Target, a DUF4142 domain-containing protein from Phaeodactylibacter sp.: MKAIRYFAAFFAGLLLAACQQTPKEAAHQVNNYRFEGLTVADEADVLTNYAANTLLSIELSDVAVQDGFSEEVRALAATMAKDHRQLFGELEKLAANFDMALPAKLSDEQMEMVEMLKSKSGKALDETYVDMVISYHEAFSGKMEAIMKNTSYEGMLDFARLVDSHHYVHLNEAKKLKMSLDA

Starting design, a 72-residue minibinder: MTREEKIKKMREYGEEIRRGGFPRPEALFDAYTEASKIFYALSNDPNVSEEDLEEFEEVLRLFQKRVAKLFE

Co-folded model of the target and the binder:
């Protein structure tokens, strides 16, 4: 009786863990069904990943706006938060036009990265945040150009151009600030 | 740190990143931040060879690849 109860609880725990999806994975599953065999499937895949990255960038930036040690890091963070909120809002409009699912919240792993940044202070927070800004922009370098080159949809083209109008400016500003922090 | 100590540290970071070290995000970012600062100092040192700087750029590229995966 007790051994059977512990065994059942163990199996239930394993099954629940095996079934859990991230918000990004759930959005991909919906889009893979909706766009099976369509060229828009490729854009949906990239844009769903970009949505998850952008949600994380906003949360990280909100931490650095509040807790950034230097004025320059707080200013970078304010720019990142503002521009990525604008970009996410435009992405939501685009996704609605295509009936494309997007992640709407952070995964547990993304929340752990936010908590890791929050656990830092002073120059360590500043250095970590600037490295995160560089890293999440580098993860998507070239992705919007691929959409611009291959898409048949004016809305996709316009959104990709909007992202690129910020992307390399953000990346260059973050790299410049990193050099200043390293000095 | 002396130039020689900086070079040694960059090579140690290169060995560790190549074997898939730094399994936690915090450890990975801490090592990346330190490697970046050391590389900046070495890149401004006229007594550091171009060959060494090319090696260390590759180390940073390996770190950048690992940290970018956290954001995919």
């Amino acid at each position: 009786m007790k051994a059977i109860r512990y065994f059942a609880a163990f199996f239930a725990g394993l099954l629940l863990a095996a079934c859990q999806q991230t918000p990004k994975e759930a959005a991909h599953q919906v889009n893979n069904y909706r766009f099976e065999g369509l060229t828009v499937a490729d854009e949906a895949d990239v844009l769903t990943n970009y949505a998850a990255n952008t949600l994380l960038s906003i949360e990280l930036s909100d931490v650095a706006v509040q807790d950034g040690f230097s004025e320059e890091v707080r200013a970078l963070a304010a720019t990142m938060a503002k521009d990525h909120r604008q970009l996410f809002g435009e992405l939501e409009k685009l996704a609605a036009n295509f009936d494309m699912a997007l992640p709407a919240k952070l995964s547990d792993e993304q929340m752990e990265m936010v908590e890791m940044l929050k656990s830092k202070s002073g120059k360590a927070l500043d250095e970590t945040y600037v490295d995160m800004v560089i890293s999440y922009h580098e993860a998507f370098s070239g992705k919007m150009e691929a959409i611009m080159k291959n898409t048949s949809y004016e809305g996709m083209l316009d959104f990709a151009r909007l992202v690129d109008s910020h992307h390399y400016v953000h990346l260059n500003e973050a790299k410049k600030l990193k050099m200043s922090l390293d000095a | 740190m002396t130039r020689e100590e900086k070079i040694k540290k960059m090579r140690e970071y290169g060995e560790e990143i190549r074997r898939g070290g730094f399994p936690r995000p915090e450890a990975l970012f801490d090592a990346y931040t330190e490697a970046s600062k050391i590389f900046y100092a070495l890149s401004n040192d006229p007594n550091v060879s171009e060959e060494d700087l090319e090696e260390f750029e590759e180390v940073l590229r390996l770190f950048q690849k690992r940290v970018a995966k956290l954001f995919e």

The site on the target was mostly helical. Target residues Leu56, Met113, Met132, Ser135 and Tyr136 surrounded Phe71 from the binder's third helix. The binder's second helix ran past target Met116 and along a charged surface that included Lys120, Glu127, Asp131 and Asp182. Nothing was tested in the laboratory: all structures and effects on binding were computed.

The first mutant, L70E in helix 3, left predicted binding essentially unchanged. Binder Leu70 lay against target Met113, and glutamate did the same, which suggested that this contact did not require a fully hydrophobic side chain. The starting design remained the current lead.

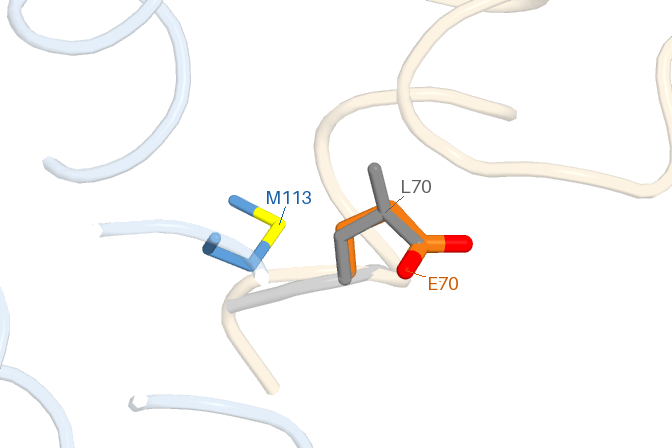
L70E is shown beside target Met113, with the old side chain in gray, the new one in orange and target residues in blue. Throughout, dashed lines are the polar contacts of just the one model drawn; the text goes by what most predictions agree on, which may be fewer bonds.

S36E, in helix 2, was predicted to impair binding. The binder's small Ser36 only grazed target Lys178 and Asp182. Glutamate formed a salt bridge with Lys178 but also brought its negative charge near target Asp131, and the binder's Tyr32 and Phe71 each lost some packing. Repulsion and crowding may have outweighed the new ion pair.

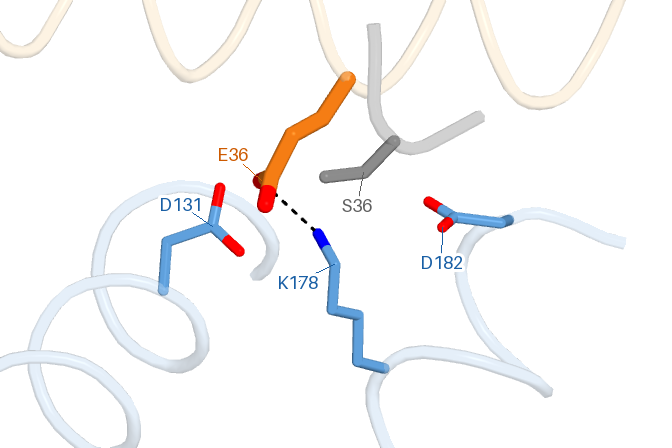
S36E is shown with target Asp131, Lys178 and Asp182.

F71Q, in helix 3, gave a large predicted loss. The phenylalanine ring had rested in the largely hydrophobic pocket around target Leu56, Met113, Met132 and Tyr136. The mutant could not be placed reliably on the target, so its contacts were unknown, but a flexible polar amide was probably a poor substitute for the ring.

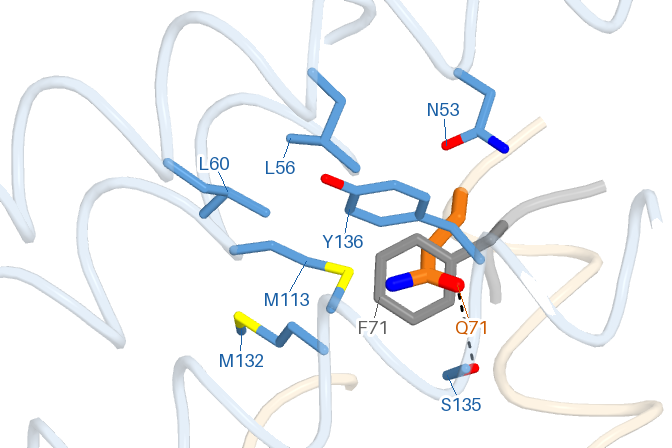
F71Q is shown with target Asn53, Leu56, Leu60, Met113, Met132, Ser135 and Tyr136.

The helix 2 mutation F29Y made little difference to predicted binding. Tyrosine preserved the packing of binder Phe29 against target Met116, Asp131 and Met132 and added a hydrogen bond to target Ser135. A hydroxyl must give up water to make such a bond, which may explain the lack of a net benefit.

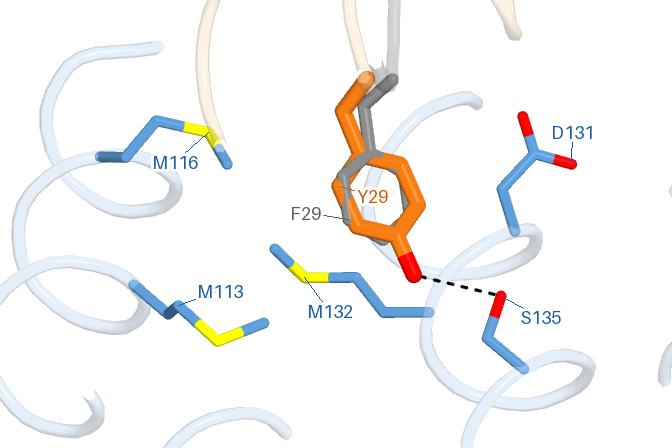
F29Y is shown with target Met113, Met116, Asp131, Met132 and Ser135.

A predicted loss followed from K37L, farther along helix 2. Binder Lys37 had formed a salt bridge with target Glu127 and touched target Asp182. Leucine still met Glu127 but could not pair with its charge, and it no longer reached Asp182. This acidic patch appeared to prefer a positive partner.

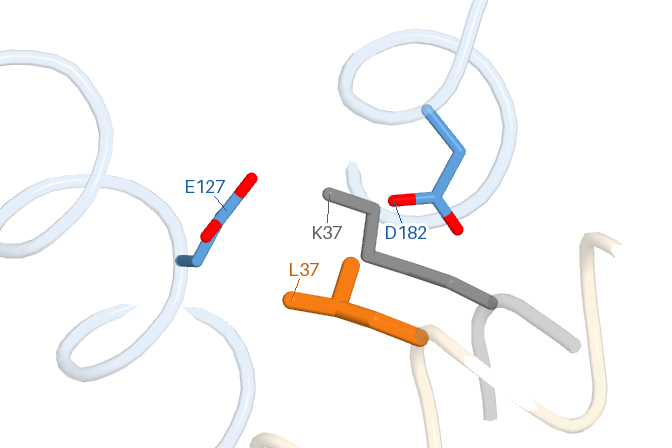
K37L is shown with target Glu127 and Asp182.

F71I was predicted to impair binding severely. No dependable bound arrangement emerged to compare with the packing of binder Phe71. Isoleucine is hydrophobic, but it is shorter and branches close to the backbone, so the pocket seemed to demand shape and reach as well as a nonpolar surface.

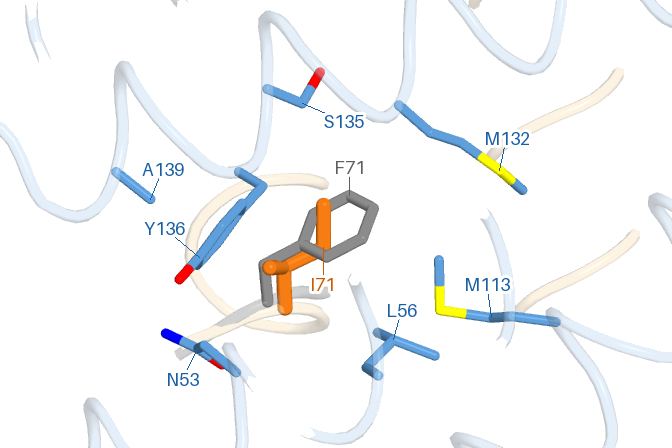
F71I is shown with target Asn53, Leu56, Met113, Met132, Ser135, Tyr136 and Ala139.

Y40G, in helix 2, produced a predicted loss. Binder Tyr40 had leaned on target Asp182 and Ala183, whereas glycine made no lasting contact. Other interactions disappeared too, including those of binder Tyr32 and Thr33 with target Asp131. Removing the ring likely cost packing, and glycine may also have loosened the helix.

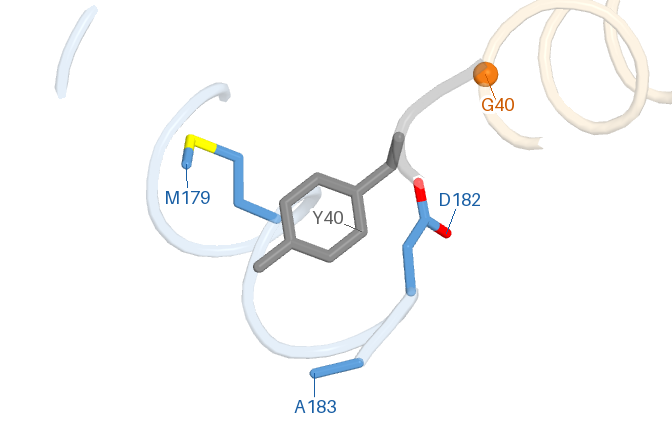
Y40G is shown with target Met179, Asp182 and Ala183.

With F71H, the predicted loss was large. The modelled complex was too uncertain for new contacts to be read. Histidine is flat and aromatic, but it is smaller and more polar than phenylalanine, and plausibly a poor match for the leucine and methionines lining the target's pocket.

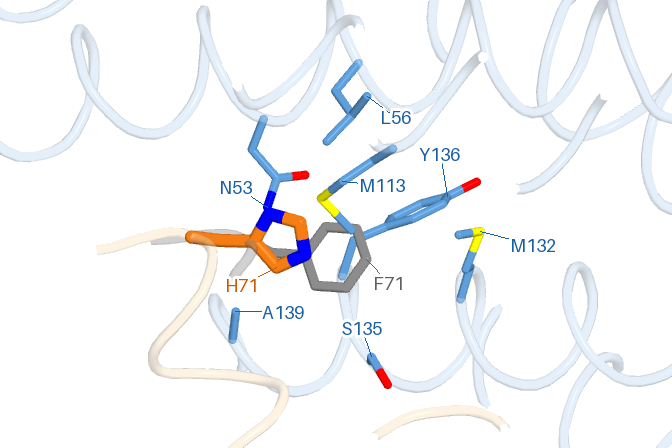
F71H, laid onto the earlier design's pose, is shown with target Asn53, Leu56, Met113, Met132, Ser135, Tyr136 and Ala139.

The next mutant combined T33I and N44Q, both in helix 2, and was predicted to bind about as well as the current lead. Isoleucine gave up the hydrogen bond from binder Thr33 to target Asp131, stayed against target Glu127 and added packing with Thr128. Binder position 44 made no persistent contact with either side chain. New packing may have offset the missing bond, although the pair did not reveal either mutation's own effect. Neither was kept.

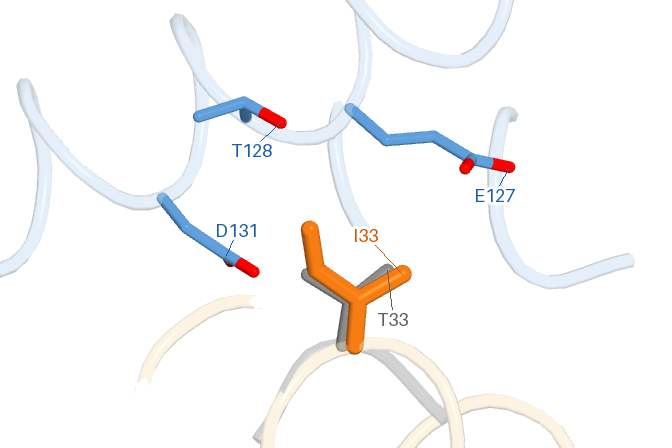
T33I is shown with target Glu127, Thr128 and Asp131.

F71W was predicted to impair binding. Tryptophan stayed in the pocket, reached target Leu60 and Ala139 and hydrogen-bonded to Ser135, but lost contact with Met132. Elsewhere, binder Glu26 came near the like-charged target Glu112, and binder Tyr32 and Tyr40 lost packing. The larger ring apparently fitted only by shifting the rest of the interface.

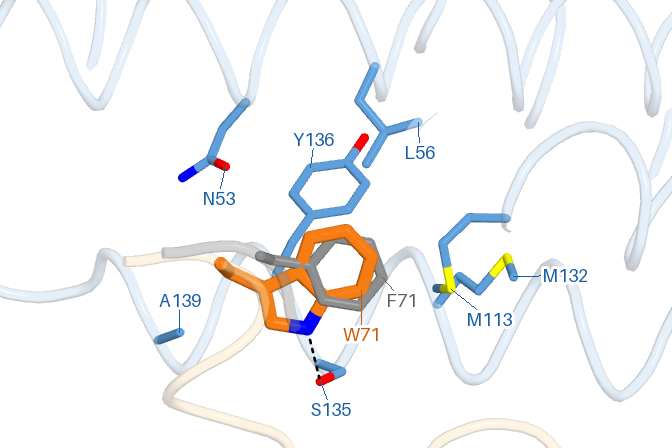
F71W is shown with target Asn53, Leu56, Met113, Met132, Ser135, Tyr136 and Ala139.

F71Y brought a predicted gain and became the current lead. Like phenylalanine, tyrosine sat against target Met113, Ser135 and Tyr136. It added hydrogen bonds to Ser135 and the backbone of target Met132, while its own backbone bonded to target Asn49 as well as Asn53. Binder Arg24 also gained a salt bridge with target Glu112, and binder Pro25 and Phe29 met Met113. Keeping a six-membered ring while finding partners for the hydroxyl may have helped in this setting.

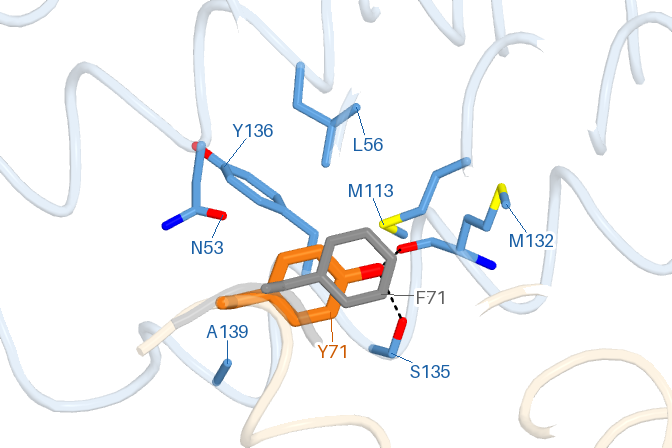
F71Y is shown with target Asn53, Leu56, Met113, Met132, Ser135, Tyr136 and Ala139.

T33I, made alone on the Tyr71 lead, caused a large predicted loss. Isoleucine again exchanged the hydrogen bond to target Asp131 for packing against Glu127 and Thr128, and the backbone of binder Tyr71 lost its bond to target Asn49. Much the same local exchange had been tolerated alongside Phe71 and Gln44, so the cost seemed to depend on the surrounding sequence. The contacts did not fully explain its size.

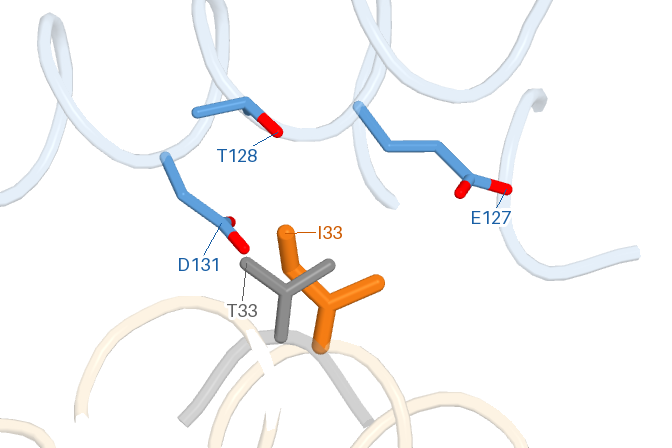
T33I is shown with target Glu127, Thr128 and Asp131.

Together, N44Q in helix 2 and V67M in helix 3 were predicted to improve binding, and both joined Tyr71 in the current lead. Binder position 44 still had no stable target contact, and Met67 only brushed target Ser135, where valine had packed. The new contacts lay elsewhere: binder Glu26 regained a salt bridge with target Lys120, and binder Lys37 returned to target Asp182. A subtle change in how the helices sat was possible, but neither mutation could be credited alone.

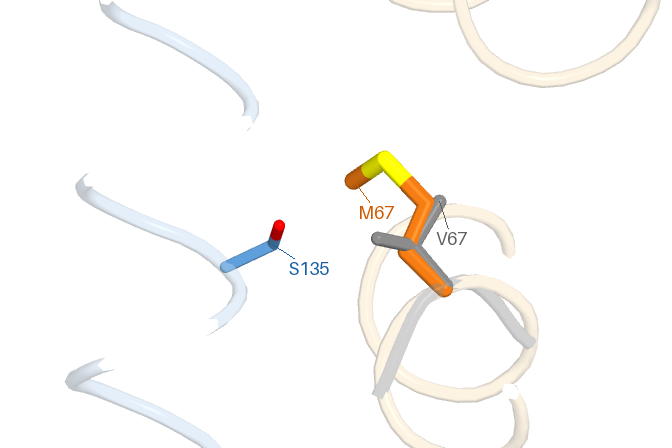
V67M is shown with target Ser135.

F29N led to a large predicted loss. In the current lead, binder Phe29 spanned target Met113, Met116, Asp131 and Met132, whereas asparagine reached only Met116. The salt bridge from binder Glu26 to target Lys120 also vanished. Since tyrosine had been tolerated here, a broad aromatic surface was probably what mattered.

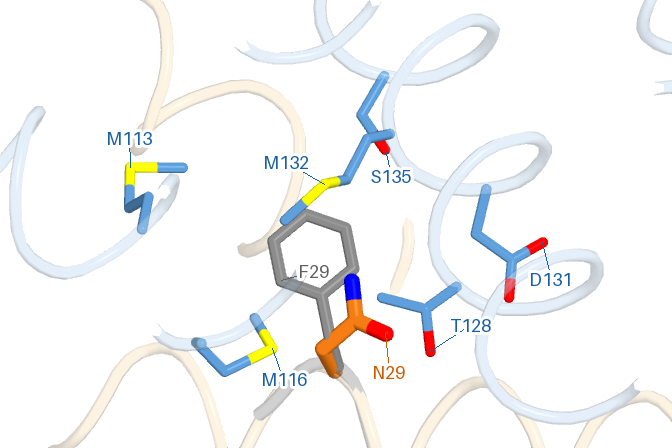
F29N is shown with target Met113, Met116, Thr128, Asp131, Met132 and Ser135.

Y71F, which restored the original residue while retaining Gln44 and Met67, yielded a predicted gain and became the current lead. Phenylalanine gave up tyrosine's hydrogen bonds and nestled among target Leu56, Met113, Met132, Ser135 and Tyr136. Binder Arg24 lost its salt bridge to target Glu112, and binder Thr33 its hydrogen bond to target Asp131, so the contacts offered no clear reason for the gain. Which ring was preferred seemed to depend on the rest of the binder, a reason to revisit earlier choices after other positions change.

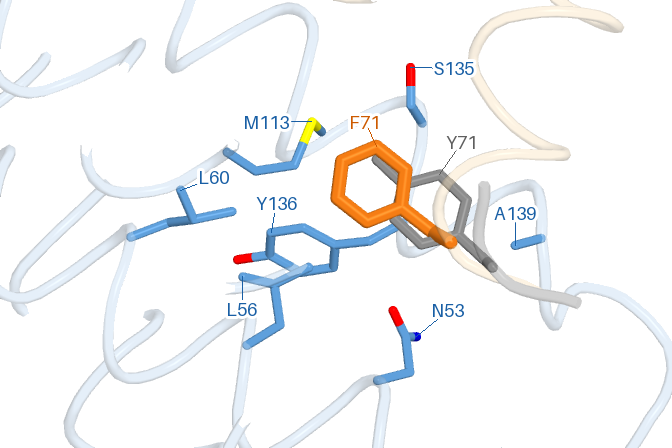
Y71F is shown with target Asn53, Leu56, Leu60, Met113, Ser135, Tyr136 and Ala139.

E26F, in helix 2, was predicted to impair binding and was not kept. Both side chains lay against target Met116, but only glutamate could form the salt bridge with target Lys120. Binder Phe29 recovered its contact with Met116 and binder Thr33 its bond to target Asp131, yet these apparently did not make up for the lost charge pair.

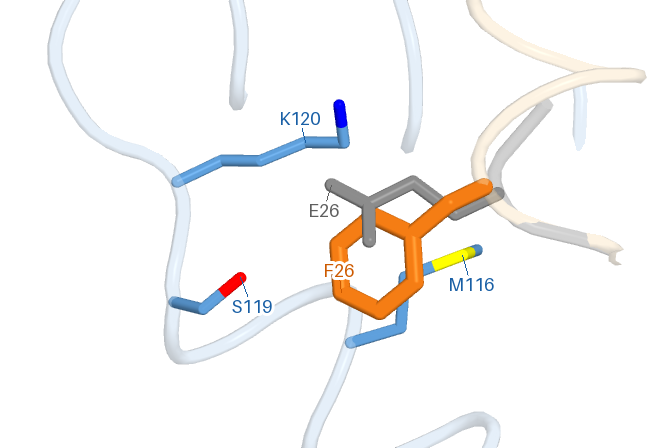
E26F is shown with target Met116, Ser119 and Lys120.

The best design overall differed from the start only by N44Q and V67M. It showed a large predicted gain over the starting design, and its interface was modelled with confidence.

Final design: MTREEKIKKMREYGEEIRRGGFPRPEALFDAYTEASKIFYALSQDPNVSEEDLEEFEEVLRLFQKRMAKLFE

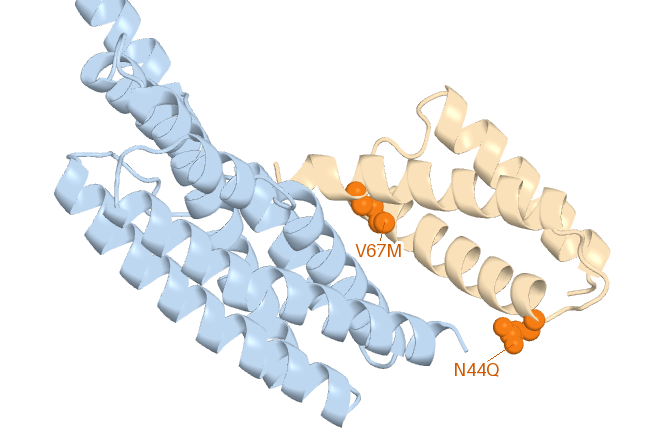
The final complex is shown with the target in pale blue, the binder in pale orange and the side chains that differ from the start as orange spheres.

Against this target, the predictions favored aromatic anchors flanked by matching charges. Binder position 71 did best with phenylalanine or tyrosine in the pocket around target Met113, Met132 and Tyr136, with phenylalanine preferred once Gln44 and Met67 were present. That pair was favored despite making little direct contact. Binder position 29 likewise suited phenylalanine or tyrosine, and Tyr40 supplied packing against target Asp182 and Ala183. Around these rings, binder Glu26 and the unmutated Asp30 paired with target Lys120, binder Lys37 paired with target Glu127, and the binder's small Ser36 hydrogen-bonded to target Lys178 and Asp182 in the final model.

The predictions argued against glutamine, isoleucine, histidine or, less severely, tryptophan at binder position 71, and against small replacements for the rings at 29 and 40. They also disfavored hydrophobic residues in place of the charges at 26 and 37, and glutamate at 36, close to target Asp131. Threonine was the safer choice at binder position 33, where isoleucine was tolerated in one sequence and very costly in another.